A phenylalanine lies on the strand at the heart of this binding site on L-ornithine N(alpha)-acyltransferase, from Paracoccaceae. Our 69-residue minibinder pairs its first strand with that one and lays a helix against a neighboring target helix. All structures and outcomes here are computed, and none has been tested experimentally.

Target sequence: MHGYSAQFFDLSPLRVFDRPVLELGRFAIDPQRGNSDIFRLAWGVVTQLVDQNNVSFLFGCSSFAGTQPQTHSAGFRYLCRNDHIAPHSWRPVFHGGYRLAQALEDHKDGGAPNLPPLLQAYLGLGGKVSDHAVIDPDLGTTLLFTGLNVAQVPQKRAQRLRAIFAAH

Starting binder: MEEELEAKIYFPRPPSRRTLRRLVRAVIRALRGVENWADALEDIEIILSLEREPREGEFVIILKIYIYR

Computed backbone of the complex, before any changes:
């Protein structure tokens, strides 16, 4: 696997999936337009691809601005406290980076986390994240691996997502 | 200036012609969900390619969608 996520994360655990896996890669969206047409198009395409190609696992990287992961501690703390960390069965292997659990030691509990819109969409479907963040120095971002085991998507949520795009 | 989506689908075995047709149909169905899709076709470029990963024997379909504004 030589995609964008594999440049930053050890994805060897994904070998457990014996059906096609889908990486949702680079997503260049205007940050002030979180509900843009391309966001809707992306989820429509993903839904159709998953349904028609027997995809078992959906993954990608969620980008936080900047190269200092500690600035995102509120979001990381939220992810740790709300059971959003991936299970060992497919969690990327740690080889270095910023462990999200370190954010639990920050006593500044300053309000709601500001999570990237794509990450919020994954979490709404039952997606999970890596236990660590890795820096992309070329783009100046802090990355989390985000994955979704399709078999574990709550059936009601999967049906609602399909209904949004089935009208066409 | 432009918005971009890239998706890669990793297949353990070579995808059939039927699978390739399904991918094209999936993109077309998604486009129908975009308001004024006929005008969007003038502003959208879609690239579909099939690649083989040299070291692992995996087959990868790369879908790129560009939206020009």

Each step mutates the working design, the best binder so far, and is compared with it. Only improvements carry forward.

## Step 1: Loop and third strand

Problem: Would Pro12→Tyr + Ile65→Thr make binding weaker or stronger?

Solution: Weaker, the prediction says. Loop residue Pro12 rests against target Arg19 and Pro20, and Ile65 against target Leu41. Losing rigidity or a nonpolar contact could hurt, but the variant cannot be placed reliably, so the cause is uncertain.

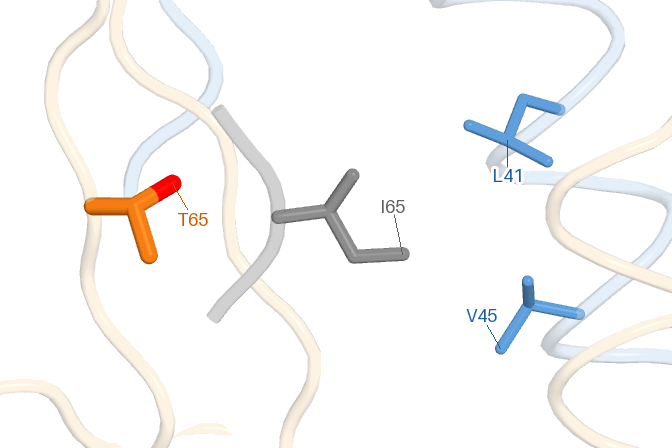
Ile65→Thr, overlaid on the earlier pose near target Leu41 and Val45, with the old side chain gray, the new orange and target residues blue. Each close-up shows one of several predicted models, with close polar atoms joined by dashes; a bond that most other predictions lack is treated as absent in the text.

## Step 2: The pairing strand

Problem: Would Glu4→Gln + Ala7→Thr help or hurt the interaction?

Solution: Neither, really, as modelled, so the starting design stays. Gln4 keeps the backbone hydrogen bond to target Ala28. Thr7 gains contact with target Leu22, while binder Arg69 loses its salt bridge to target Asp37.

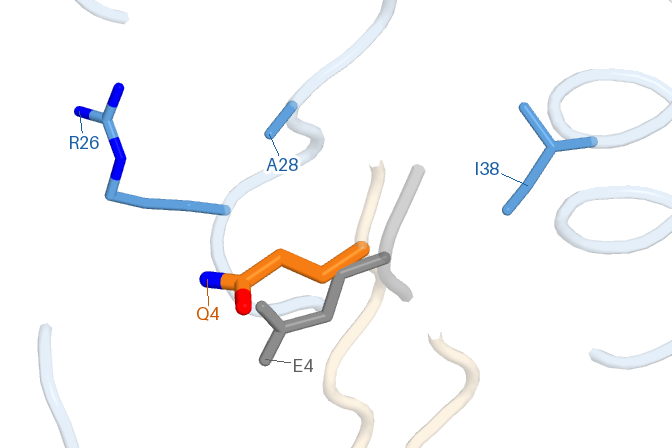
Glu4→Gln near target Arg26, Ala28 and Ile38.

## Step 3: First strand and tail

Problem: If we make Leu5→Met + Arg69→His, do we lose affinity?

Solution: No, we predict a large gain, and this becomes the working design. Met5 keeps the nonpolar contacts with target Phe27, Ile38 and Ala42, though not Leu24. His69 hydrogen-bonds to target Asp37, replacing a salt bridge, and touches target Arg33 without arginine's like charge. Relieved repulsion may help, but the two mutations share the credit.

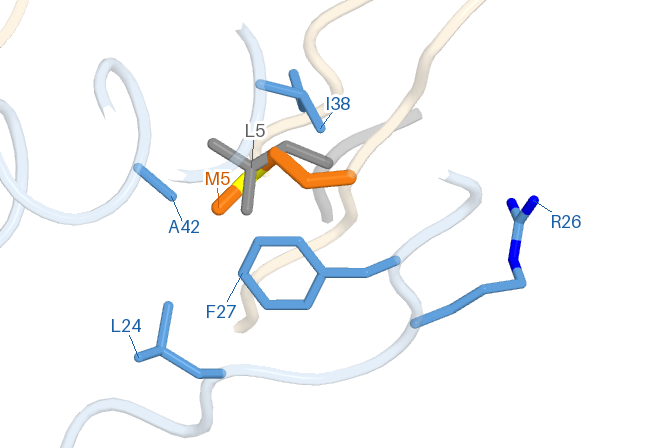
Leu5→Met among target Leu24, Phe27, Ile38 and Ala42.

## Step 4: Strand and helix

Problem: Does Met5→Phe + Ala26→Asn help or harm binding?

Solution: It harms predicted binding. Phe5 adds target Leu24 and Val46 to its contacts. On the helix, however, Asn26 trades alanine's contacts with target Gln48 and Leu49 for Gln52, and binder Leu23 also loses that leucine. A loosened helix may outweigh the ring's extra reach.

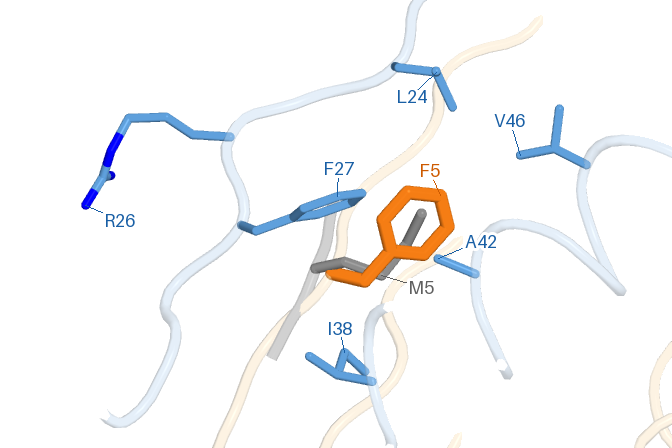
Met5→Phe among target Leu24, Phe27, Ile38 and Val46.

## Step 5: Helix and second strand

Problem: Is Ala26→Asn + Glu51→Thr better, worse or a tie?

Solution: Far worse, by prediction. Position 51 has no lasting target contact either way, while Asn26 again gives up target Gln48 and Leu49. Suspicion falls on asparagine, probably too large and polar for this close meeting of helices.

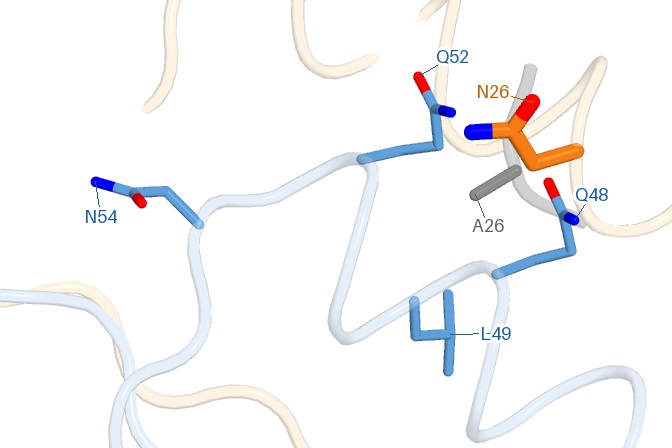
Ala26→Asn near target Gln48, Leu49 and Gln52.

## Step 6: The next helical turn

Problem: Is Ala30→Ile + Asp43→Tyr positive, negative or null for affinity?

Solution: Strongly negative, we expect. Ala30 touches target Val45, and isoleucine adds Leu41, Gly44 and Gln48. Yet binder Glu3 and Met5 lose target Ile38, which Tyr43 on the second strand only grazes. Extra bulk may shift the binder out of its seat.

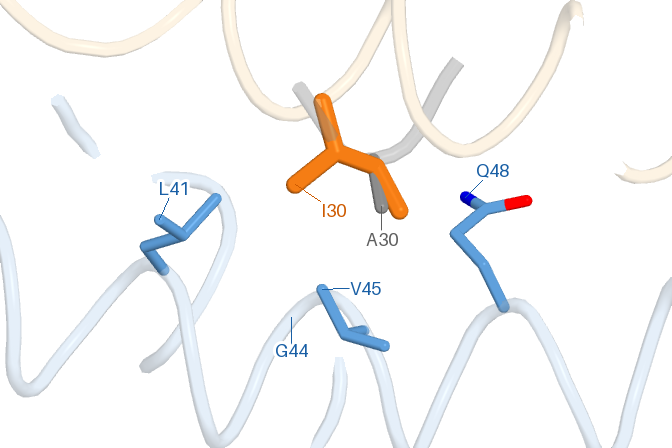
Ala30→Ile against target Leu41, Gly44, Val45 and Gln48.

## Step 7: Two charged positions

Problem: Would Glu4→Met + Arg29→Tyr bind more weakly or more strongly?

Solution: More weakly, in the model. Met4 keeps the strand pairing but cannot form glutamate's salt bridge with target Arg26, and Tyr29 on the helix simply inherits contact with target Gln48. Charge may matter, although Gln4 was tolerated in step 2.

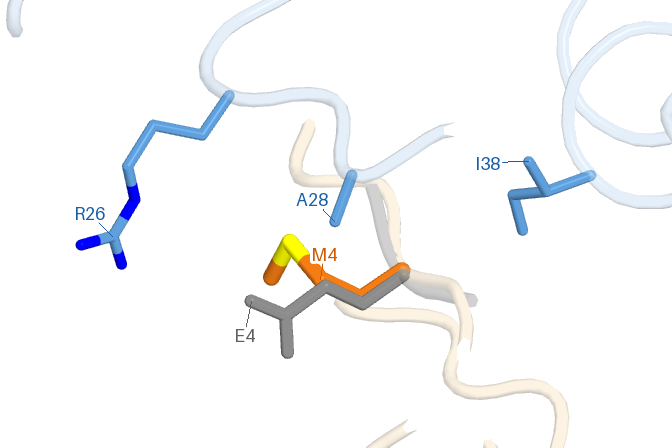
Glu4→Met near target Arg26 and Ala28.

## Step 8: Along the first strand

Problem: Would Met5→Tyr + Lys8→Ile help or hurt?

Solution: It hurts badly, as computed. Tyr5 reaches target Phe39 but loses Ile38, while Ile8 keeps the backbone bond to target Glu23. Tyrosine's hydroxyl may suit this nonpolar pocket poorly, and removing a positive charge near that glutamate could also cost.

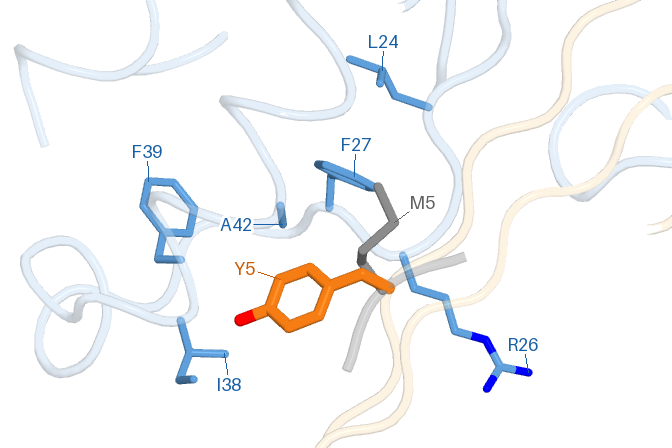
Met5→Tyr among target Phe27, Ile38, Phe39 and Ala42.

## Step 9: Helix and following loop

Problem: If we make Arg22→Val + Asp39→Ala, do we lose affinity?

Solution: Yes, predicted affinity falls. Val22 touches target Gln52, which arginine only brushes, and loop position 39 makes no lasting contact. These contacts explain little, though valine generally favors helices less than arginine does.

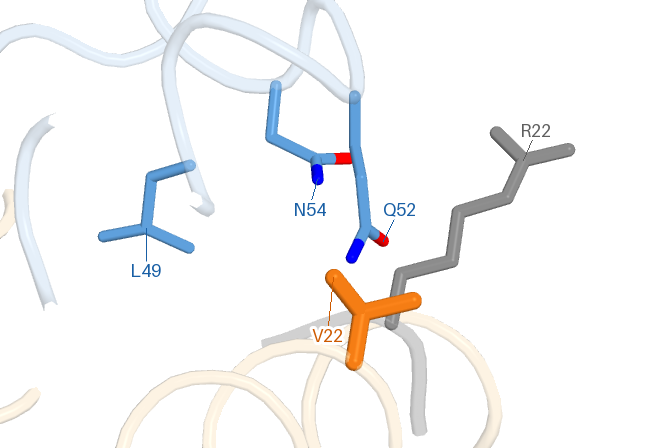
Arg22→Val near target Gln52 and Asn54.

## Step 10: Two glutamines

Problem: Does Glu6→Gln + Lys8→Gln help or harm the binder?

Solution: It harms modelled binding. The strand's backbone bonds to target Gly25, Arg26 and Glu23 all survive, so contacts give no explanation. Longer-range attraction to that arginine and glutamate may be lost.

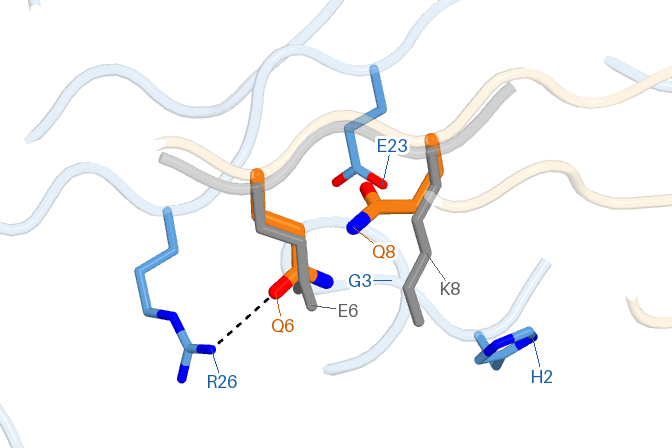
Glu6→Gln + Lys8→Gln near target Glu23 and Arg26.

## Step 11: A later loop and strand

Problem: Do we tag Glu56→Gln + Ile65→Val better, worse or tie?

Solution: Worse, the calculation says. Gln56 hydrogen-bonds to target His2 but forfeits glutamate's salt bridge with target Arg15 and its bond to Met1. Shorter Val65 loses target Ile38 and scarcely reaches Leu41. Either loss could be responsible.

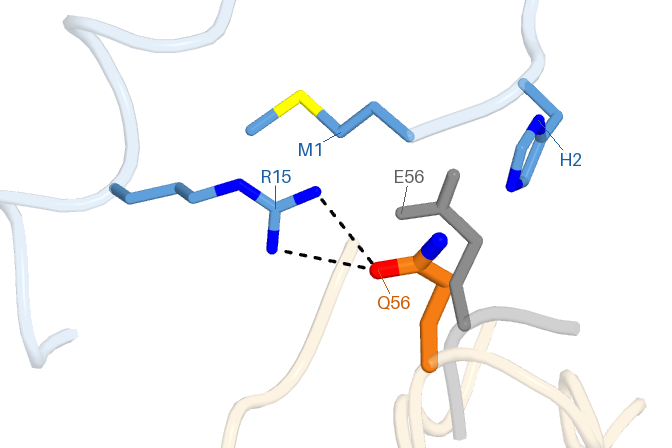
Glu56→Gln near target Met1, His2 and Arg15.

## Step 12: Proline and glutamate

Problem: Is Met5→Pro + Arg29→Glu positive, negative or null?

Solution: Strongly negative, by prediction, and no trustworthy pose emerges. Proline lacks a backbone NH and probably distorts the pairing strand where Met5 meets target Phe27. The charge reversal beside target Gln48 may contribute too.

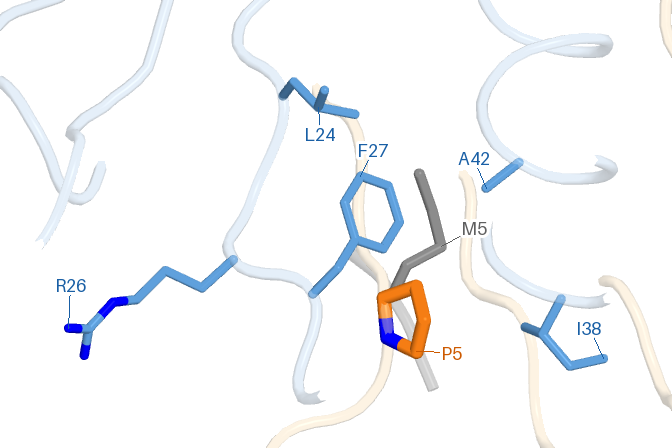
Met5→Pro near target Phe27, Ile38 and Ala42.

## Step 13: Strand and loop

Problem: Would Met5→Phe + Ala40→Ser bind more weakly or more strongly?

Solution: More strongly, we predict, and both mutations are kept. Phe5 retains target Phe27, Ile38 and Ala42 and adds Leu24 and Val46. Loop residue Ser40 has no lasting contact here, though binder Asp39 gains a salt bridge to target Arg33. A better-filled pocket is the likeliest reason, which suggests Asn26 masked the benefit in step 4.

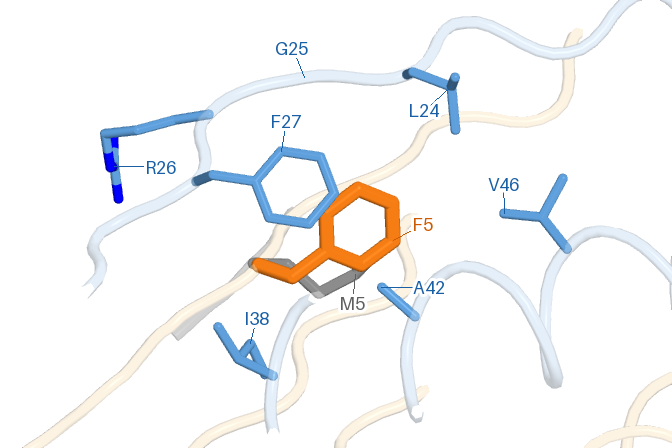
Met5→Phe among target Leu24, Phe27, Ile38, Ala42 and Val46.

## Step 14: Two valines

Problem: Would Pro12→Val + Ile44→Val help or hurt?

Solution: Neither, really, in the prediction, so neither is kept. Val12 lets go of target Arg19, and Val44 on the second strand nearly loses target Leu41. These contacts appear dispensable.

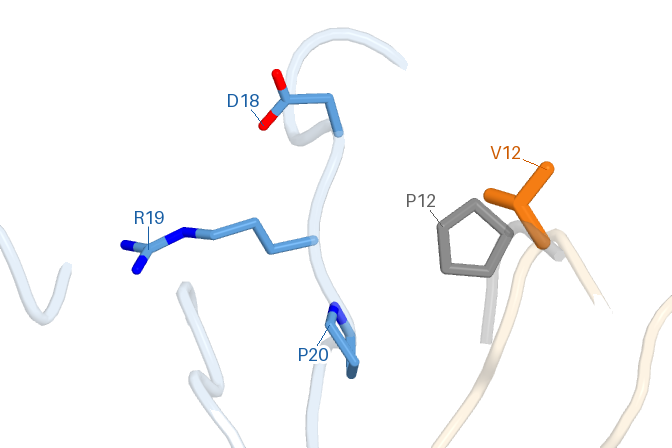
Pro12→Val near target Asp18, Arg19 and Pro20.

## Step 15: Swaps that keep the charge

Problem: If we make Glu3→Asp + Lys8→Arg, do we lose affinity?

Solution: No, we expect to gain it, and the pair joins the working design. Shorter Asp3 keeps its hydrogen bond to the backbone of target Asp30 and adds one to that of Asn35. Arg8 stays paired with target Glu23 and reaches Gly3. Either may secure the strand better.

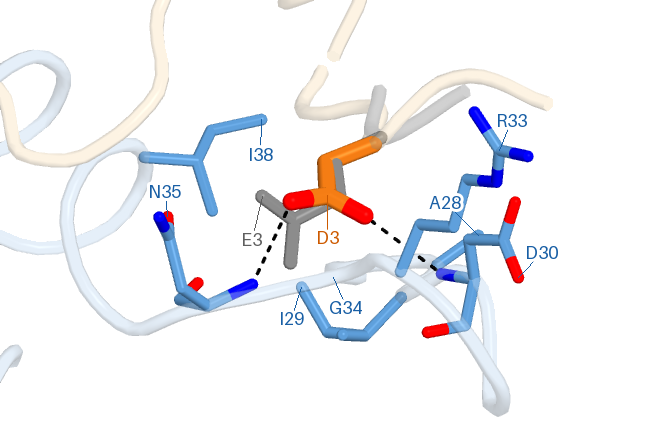
Glu3→Asp near target Asp30, Asn35 and Ile38.

## Step 16: First loop and helix

Problem: Does Glu2→Val + Ala26→Asn help or harm?

Solution: It greatly harms predicted binding. Position 2 only skims the target either way, while Asn26 keeps target Gln52 but loses Gln48 and Leu49. The same loss with different partners strongly implicates asparagine.

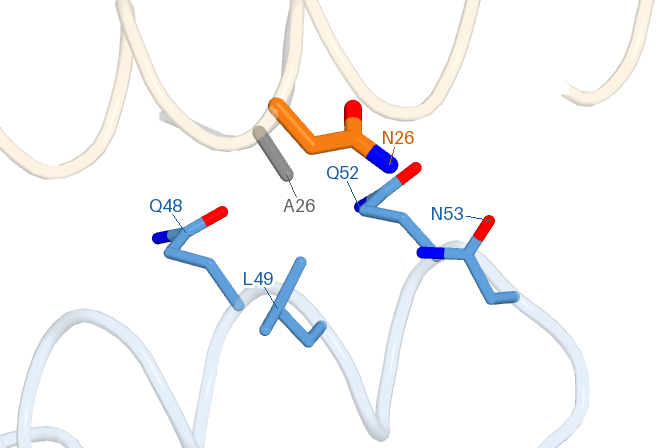
Ala26→Asn near target Gln48, Leu49 and Gln52.

## Step 17: Two small residues

Problem: Is Ala7→Ile + Gly33→Lys better, worse or a tie?

Solution: Worse, as modelled. Ile7 engages target Leu22, Leu24, Val45 and Leu49, and loop residue Lys33 reaches target Phe165. But binder Phe5 loses target Leu24 and Val46, so isoleucine may crowd its strand neighbor. Losing glycine's flexibility could also matter.

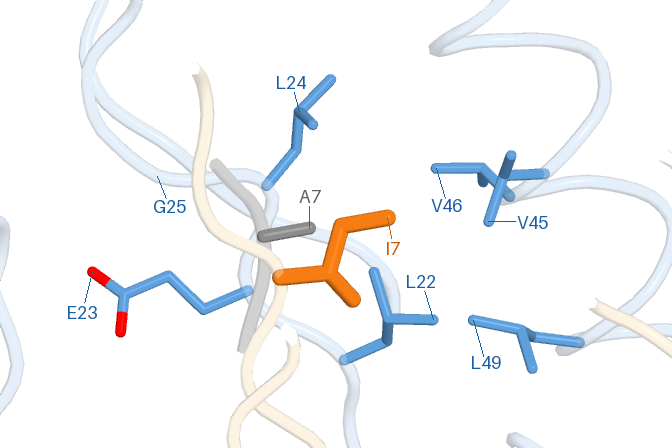
Ala7→Ile among target Leu22, Leu24, Val45 and Leu49.

## What the target wants

The best design comes from step 15. It carries Glu3→Asp + Leu5→Phe + Lys8→Arg + Ala40→Ser + Arg69→His and is predicted to bind far better than the start, with a confidently modelled interface.

Final binder: MEDEFEARIYFPRPPSRRTLRRLVRAVIRALRGVENWADSLEDIEIILSLEREPREGEFVIILKIYIYH

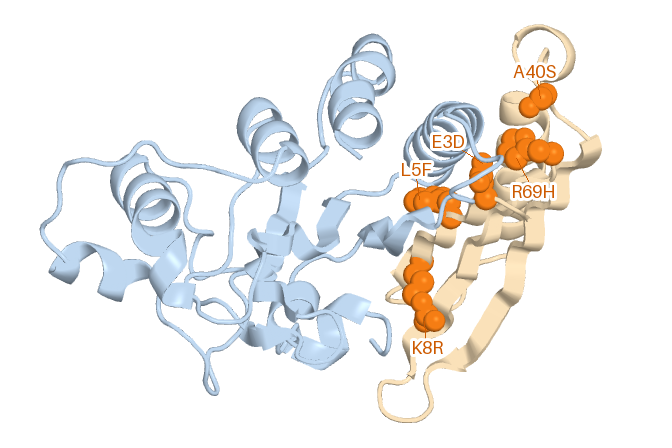
The final complex, target pale blue and binder pale orange, with side chains changed from the start as orange spheres.

Mutations always come in pairs, so each preference is an inference. The predictions favor a first strand bonded along target Val21 to Ala28, with binder Phe5 filling the nonpolar pocket beside target Phe27. They favor Asp3 bonding to the target's loop backbone, a positive residue at 8, and glutamates at 6 and 56, near target Arg26 and Arg15. Binder Ile65 suits target Ile38 and Leu41, and His69 seems preferable to arginine beside target Arg33.

The predictions also favor small residues at binder positions 7, 26 and 30. They disfavor asparagine at 26, tyrosine or proline at 5, and added bulk that displaces existing contacts.